# Minibinder variants against a bacterial enoyl-CoA hydratase

This site on a bacterial enoyl-CoA hydratase mixes nonpolar side chains with lysines, arginines and exposed loop backbone. A binder has to cover the greasy surface while giving partners to the charges and peptide groups it shields from water. Every structure and outcome here is a computed prediction, and none rests on a measurement.

Target sequence: MTAIADTPAETRYENLRIEHRGPISWIVLNRPDKANSLSNEMLDEFSAALAALATAGGPIIGIRGAGKGFSAGYDIGQVGKVVAEPDPVADRERLARNVNRFLAIWDHPKPVIAAVHGYCIAGATQMCVFTDVTLVARNAKIGEPAIPLGGGYIAPLWAPLVGPKRAKELAFVPGNSIDGTTAVEWGWANHAVAEEDLIAETEALAARMARTPSDILRIKKLSINKTMEAMGVRTAAQGGAEMDALLHLSPSVAEVRKFVADVGLKAAIAAYREPVALPDHAVAEQL

Starting binder, 64 residues: GKKFDDYPASSDDGFAYAWLLALGEDITEEDVDVFKDDDNLEDEENQKILAKIVQAFLDAMPFM

This is the structural model for those sequences.
């Protein structure tokens, strides 16, 4: 039964599937053999699907991942083949395009719900920060990649949701993550449910939201978002692109890359899981 | 604890290795599975796969 309803919409996109379920229209991230990594092609299709769903489908938009998890983040292999010489202005502009792709969620006339299961890593967490409502599986794992290379894609928008102390601690520890229960306690997500109930619970909430007429939902969303923008949320999101472009020029990033080349990724991941050694006693400095 | 986890994608290793699939279009689930197993490090074909994954990481900007 589901194949009939989904097949025509799925053939329009190579990297997404569109599924209509009454009041909710799902954008299903559909590269499960690549952990739903966010390639340029998928992000272009995502932007097109959002635009099309502004005037088609149900009053509520859902986002979920096919397969084992939500998304492993950006497809960074597409980025890394670009240049031998760094160009921070071009880098900042590329990063800003990605921020604007996710601001399209924030700016969308319909409510957008993310349903997060399995892994939600790096750039995928940025997408979910912009959704209006987020449900998570209790055992979902949401966080940073294990190798400490980047930095700007969490801090600007996690902080308004979870507070600056939780955002900083998540960002400062290599490979740090929270589970779905913690995501709700922190305010990153609205509800944590058993993974097997996630789709049904999201659809049930969407059906309750759809009791509100669509034009009223649009104004309620706009009103809340305008309050957050008066507090600087849009400016902070756009500024994250500049912070990442600056970070990409750090000599420490070159040293991390060299370490991985020297010891291999498995050993590097294991090494970044280990704390820096703590001596038994502090040594006083004689002045 | 973690072994009783019904869903390997939410384990520490499942999380880390899902990220490895994002390193490049030519990294497959089979490649990542070889990466997970310490006992295969000396096998010549597996060493080629491990080197491919490391090279994909190095070719990625950091996000550079």
């Amino acid at each position: 039964m589901t194949a009939i309803a989904d097949t025509p919409a799925e053939t329009r996109y190579e990297n997404l599937r569109i599924e209509h379920r009454g009041p909710i229209s799902w954008i299903v991230l559909n590269r499960p053999d690549k952990a739903n990594s966010l390639s340029n092609e998928m992000l272009d299709e995502f932007s097109a699907a959002l635009a099309a769903l502004a005037t088609a489908g149900g009053p509520i938009i859902g986002i979920r991942g096919a397969g084992k998890g939500f998304s492993a983040g950006y497809d960074i292999g597409q980025v890394g083949k670009v240049v031998a010489e760094p160009d921070p202005v071009a880098d900042r502009e590329r990063l800003a395009r990605n921020v604007n792709r996710f601001l399209a969620i924030w700016d969308h006339p319909k409510p957008v719900i993310a349903a997060v299961h399995g892994y939600c890593i790096a750039g995928a967490t940025q997408m979910c920060v912009f959704t209006d409502v987020t449900l998570v599986a209790r055992n979902a794992k949401i966080g940073e990649p294990a190798i400490p290379l980047g930095g700007g894609y969490i801090a600007p928008l996690w902080a308004p949701l979870v507070g600056p102390k939780r955002a900083k601690e998540l960002a400062f520890v290599p490979g740090n993550s929270i589970d779905g229960t913690t995501a709700v306690e922190w305010g990153w997500a609205n509800h944590a449910v058993a993974e097997e109930d996630l789709i049904a619970e999201t659809e049930a909430l969407a059906a309750r939201m759809a009791r509100t007429p669509s034009d009223i939902l649009r104004i309620k969303k706009l009103s809340i978002n305008k309050t957050m923008e008066a507090m600087g949320v849009r400016t902070a999101a756009q500024g994250g692109a500049e912070m990442d472009a600056l970070l990409h020029l750090s000599p420490s990033v070159a040293e991390v890359r060299k370490f991985v080349a020297d010891v291999g990724l498995k050993a590097a991941i294991a090494a970044y899981r280990e704390p820096v050694a703590l001596p038994d006693h502090a040594v006083a400095e004689q002045l | 604890g973690k072994k009783f986890d019904d869903y390997p994608a939410s384990s520490d290793d499942g999380f880390a290795y899902a990220w490895l699939l994002a390193l490049g279009e030519d990294i497959t689930e089979e490649d990542v599975d070889v990466f997970k197993d310490d006992d295969n490090l000396e096998d010549e074909e597996n060493q080629k796969i491990l080197a491919k994954i490391v090279q994909a990481f190095l070719d990625a900007m950091p996000f550079m």

In the starting model, binder helix 1 sets Phe15 and Trp19 against target Ile121, while Phe57 on helix 3 meets target Ile147, Leu149, Val260 and Leu265. Binder carboxylates pair with target Arg31, Lys141, Lys266 and Arg273. Each trial modifies the current lead, the best design so far.

## Trial 1: F63R

With F63R, predicted association with the target seems to hold. Phe63, in the binder's C-terminal loop, rests against target His248, whereas Arg63 only grazes target Val83, Ala84 and Pro86. The ring contact apparently contributes little in this pose. The current lead keeps phenylalanine.

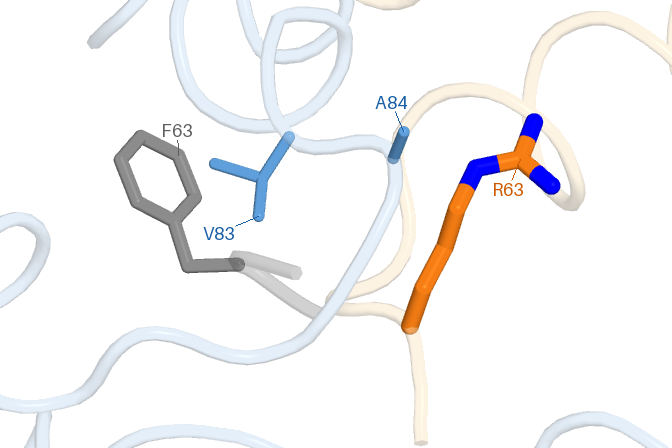
F63R near target Val83 and Ala84, with the old side chain gray, the new one orange and target residues blue. Only one of the repeated predictions is pictured each time, with dashes for its possible hydrogen bonds; the text goes by what most predictions agree on, which may be fewer bonds.

## Trial 2: E29Q

Per the model, binding after E29Q moves upward relative to the current lead. Glu29, on binder helix 2, just brushes target Pro32 and Asp33, while Gln29 hydrogen-bonds to the Asp33 backbone. The amide offers a donor that glutamate lacks and removes a negative charge near an aspartate, and either could help. Elsewhere, binder Val54 and Met64 gain nonpolar contacts, while Trp19 and Phe63 lose some packing. E29Q is carried forward.

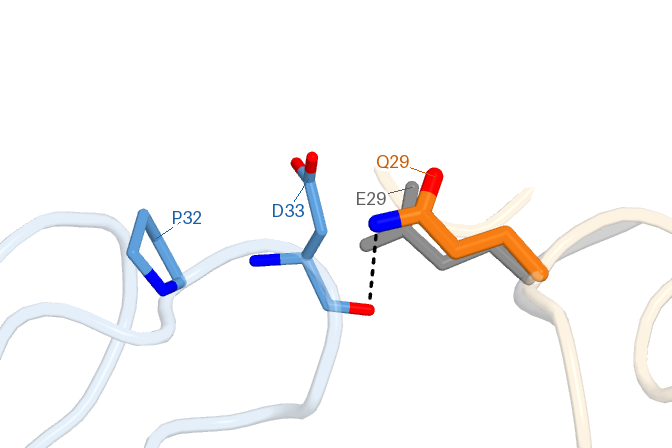
E29Q beside target Pro32 and Asp33.

## Trial 3: F4W

The F4W variant is predicted to bind far more weakly than the current lead. Phe4, in the binder's N-terminal loop, lies against target Lys68 and hydrogen-bonds to it through the backbone. The variant cannot be placed reliably, so its contacts are unknown. The larger indole may not fit the present arrangement, and the mutation is set aside.

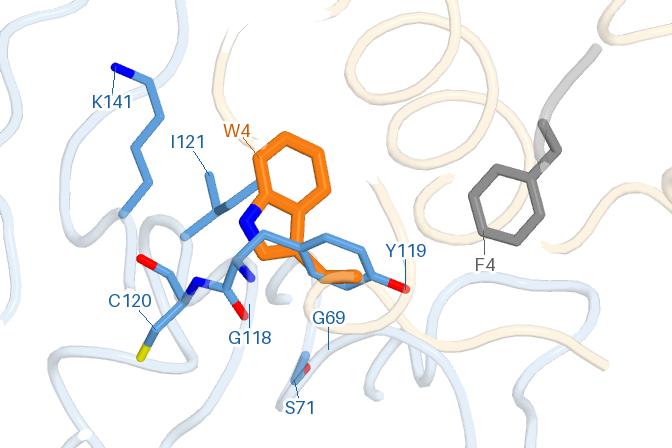
F4W overlaid on the earlier pose, near target Tyr119, Ile121 and Lys141.

## Trial 4: L23H

If you make L23H, predicted binding goes down. Leu23, at the end of binder helix 1, shares a backbone hydrogen bond with target Gly77. The histidine variant has no trustworthy pose, so a mismatch between the polar ring and nearby target Ile76 is only a guess. Leu23 stays.

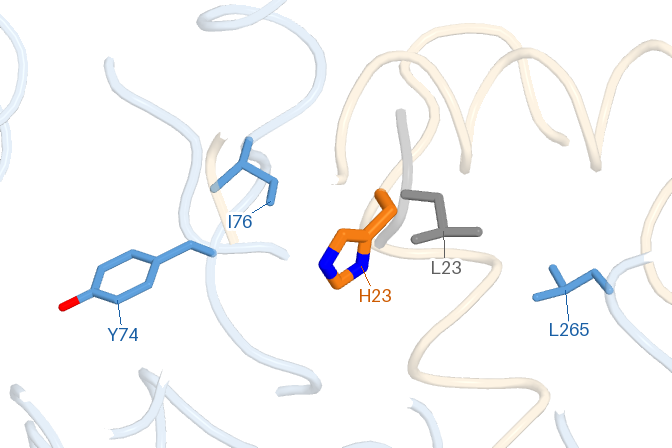
L23H with target Tyr74, Ile76 and Leu265.

## Trial 5: A16D

A16D appears beneficial to modelled binding. Ala16, on binder helix 1, has no lasting target contact, but Asp16 forms salt bridges with target Lys141 and Arg273. Placing a carboxylate between these positive groups probably explains the gain.

The pose also shifts. Binder Phe15 picks up target Ile142 and Ser177, and binder Trp19 regains target Ile147, while binder Phe4 and Tyr7 release target Lys68. A16D joins the current lead.

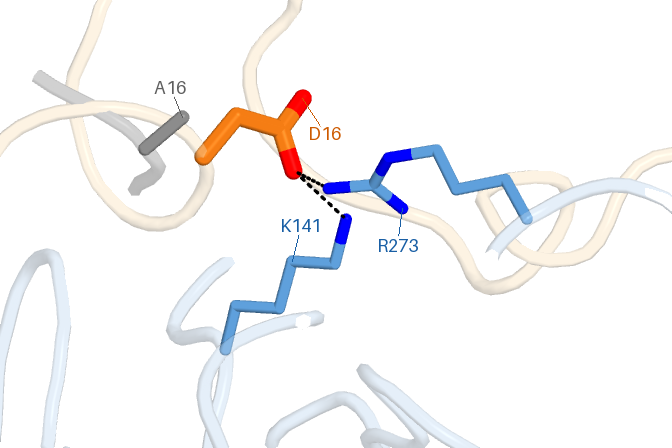
A16D with target Lys141 and Arg273.

## Trial 6: L23Y

With L23Y, predicted association seems to deteriorate. Binder Tyr23 keeps the leucine's contact with target Ile76 and restores the backbone hydrogen bond to Gly77. However, the binder moves: its N-terminal loop returns to target Lys68, and its Phe15 loses target Tyr119, Ile142 and Ser177. Taken with L23H, this suggests that a ring suits the position less well than leucine, which is retained.

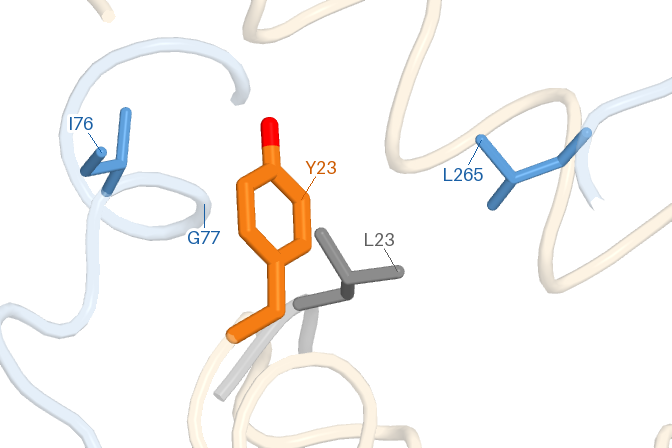
L23Y with target Ile76, Gly77 and Leu265.

## Trial 7: D37E and A60L

Per the model, D37E with A60L moves binding downward. Binder loop residue 37 only skims target Lys266 as either acid. In the C-terminal loop, Leu60 keeps the alanine's backbone hydrogen bond to target Arg257 and adds packing against Ile76 and Gly77, while binder Val54 loses target Gly264. These contacts do not clearly explain the decline, and neither mutation can be blamed alone. Both are dropped.

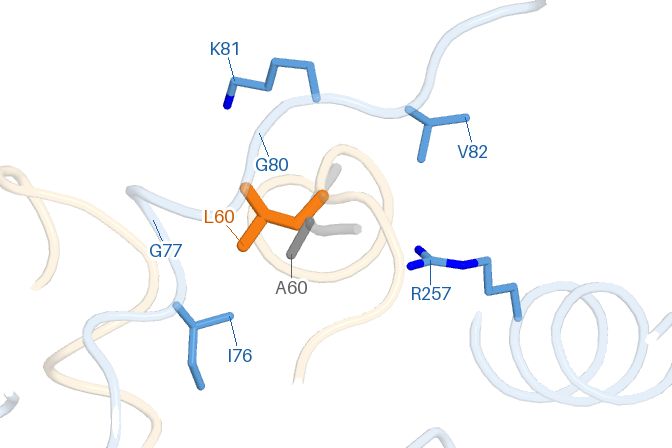
A60L with target Ile76, Gly77 and Arg257.

## Trial 8: A18W

For the A18W variant, computed binding is far weaker than that of the current lead. Ala18, on binder helix 1, sits against target Tyr119. Trp18 also reaches target Lys68, but the pose changes. Despite some new contacts, binder Asp16 loses its salt bridge to target Lys141, and binder Phe15 loses target Ile142. The indole probably displaces a helix that a methyl group lets sit close. Ala18 stays.

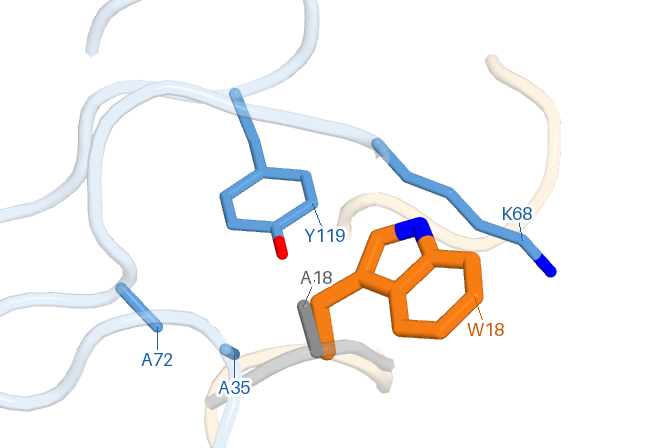
A18W among target Ala35, Lys68, Ala72 and Tyr119.

## Trial 9: L21K

If you make L21K, expected binding falls sharply. Leu21, on binder helix 1, nestles against target Lys34 and Ala35, with a backbone hydrogen bond to Lys34. No dependable pose emerges for the variant. Lysine plausibly gives up nonpolar packing while bringing positive charge near target Lys34 and Arg31. The current lead is unchanged.

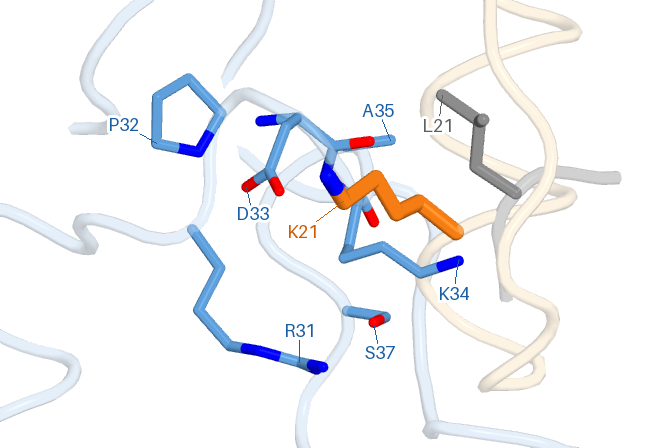
L21K overlaid on the earlier pose, near target Arg31, Lys34 and Ala35.

## Trial 10: A60M and M61I

Together, A60M and M61I appear detrimental to predicted binding. Both binder loop positions keep their backbone hydrogen bonds, to target Arg257 and Gly80 respectively. Met60 adds contact with target Ile76, and Ile61 extends the methionine's packing along target Val79, Gly80 and Lys81 to Val82. The contacts leave the loss unexplained, and neither mutation is kept.

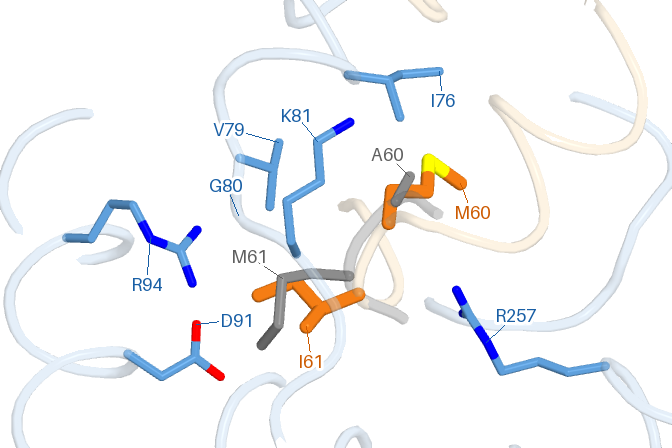
A60M and M61I with target Ile76, Val79, Gly80, Lys81 and Arg257.

## Trial 11: F63L

With F63L, modelled association seems to hold steady. In the current lead, binder Phe63 leans on target Val79. The pose shifts, leaving Leu63 in only glancing contact with target Pro86 and Arg257. As with arginine, losing the ring seems to cost little, but nothing is gained and Phe63 remains.

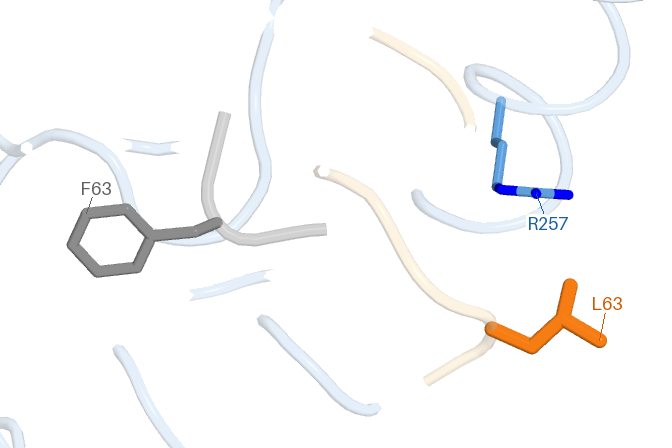
F63L near target Arg257, with the old binder overlaid on the new pose.

## Trial 12: F15V and P62W

After F15V and P62W, computed binding moves downward. Phe15, on binder helix 1, spreads across target Tyr119, Ile121, Ser177 and the stretch from Lys141 to Glu144, whereas Val15 reaches only Tyr119 and Lys141. Binder loop residue Pro62 fits against target His248, Val253 and Arg257, while Trp62 merely grazes target Ile76 and His248. Both positions lose packing, so either could be responsible. The pair is discarded.

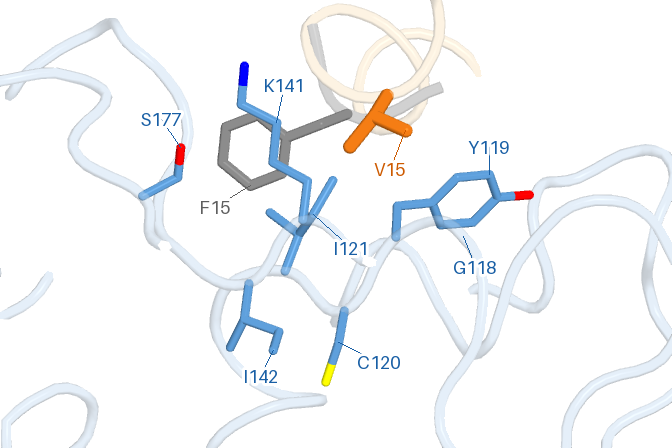
F15V with target Tyr119, Ile121, Lys141, Ile142 and Ser177.

## Trial 13: F4W

The F4W variant is now predicted to bind more strongly than the current lead. Here binder Phe4 starts against target Asn176 and Ser177. Trp4 instead settles on target Ala35, Lys68 and Tyr119, with a backbone hydrogen bond to Lys68. As the pose shifts, binder Tyr7 and Ala9 also engage that lysine, although binder Phe15 gives up some packing.

The only sequence difference from trial 3 is A16D, so that mutation may seat the binder in a way that accommodates the indole. F4W is carried forward.

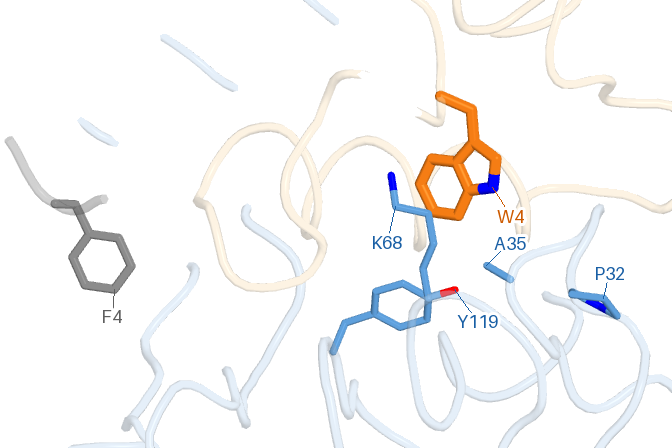
F4W near target Pro32, Ala35, Lys68 and Tyr119, with the old binder overlaid on the new pose.

## Trial 14: S10D and K36M

If you make S10D and K36M, predicted binding goes up. In the loop before binder helix 1, Asp10 still touches target Asn139 but loses the serine's hydrogen bond to its backbone. On binder helix 2, residue 36 hardly meets target Lys266 as either lysine or methionine. Farther away, binder Pro62 gains target Leu149, and binder Phe63 gains target Tyr74 and Leu95.

The local contacts do not explain the improvement. Both mutations make the binder more negative near target lysines, which may help, but their effects cannot be separated. Both are kept.

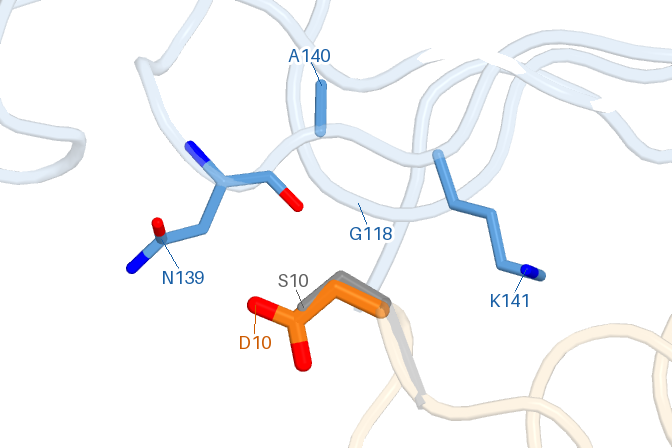
S10D with target Gly118, Asn139, Ala140 and Lys141.

## The resulting design

The best design overall carries F4W, S10D, A16D, E29Q and K36M. It is predicted to bind far better than the start, and its interface is modelled with confidence.

Final sequence: GKKWDDYPADSDDGFDYAWLLALGEDITQEDVDVFMDDDNLEDEENQKILAKIVQAFLDAMPFM

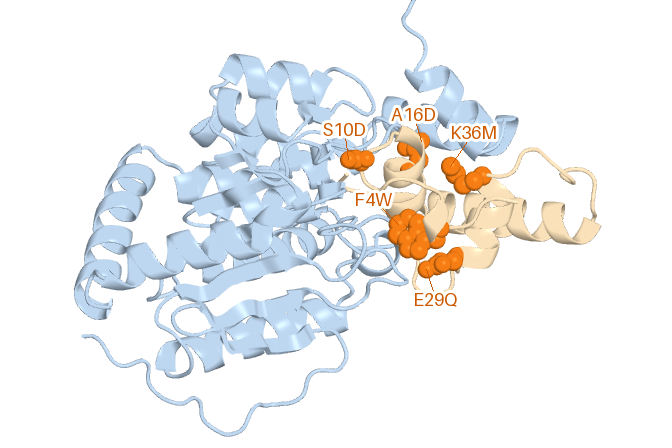
The final complex, with the target pale blue, the binder pale orange and side chains that differ from the start as orange spheres.

## What this target wants from a binder

The predictions favor a closely seated helix 1, with aromatic Phe15 and Trp19 against target Ile121, a small Ala18 against target Tyr119, and leucines at positions 21 and 23. Binder Phe35 and Phe57, never varied here, cover a second nonpolar patch around target Leu265.

Around this core, the models favor acids facing the target's basic residues, most clearly binder Asp16 near target Arg273. They also prefer a neutral amide at binder position 29 beside target Asp33, and tryptophan at position 4 once Asp16 is present.

They disfavor bulk at binder position 18, lysine at 21 and rings at 23. Enlarging Ala60, shrinking Phe15 and replacing Pro62 also look unfavorable, though each is tested only alongside another mutation. Position 63 tolerates change in earlier leads, but its fuller packing in the final design may make it less forgiving.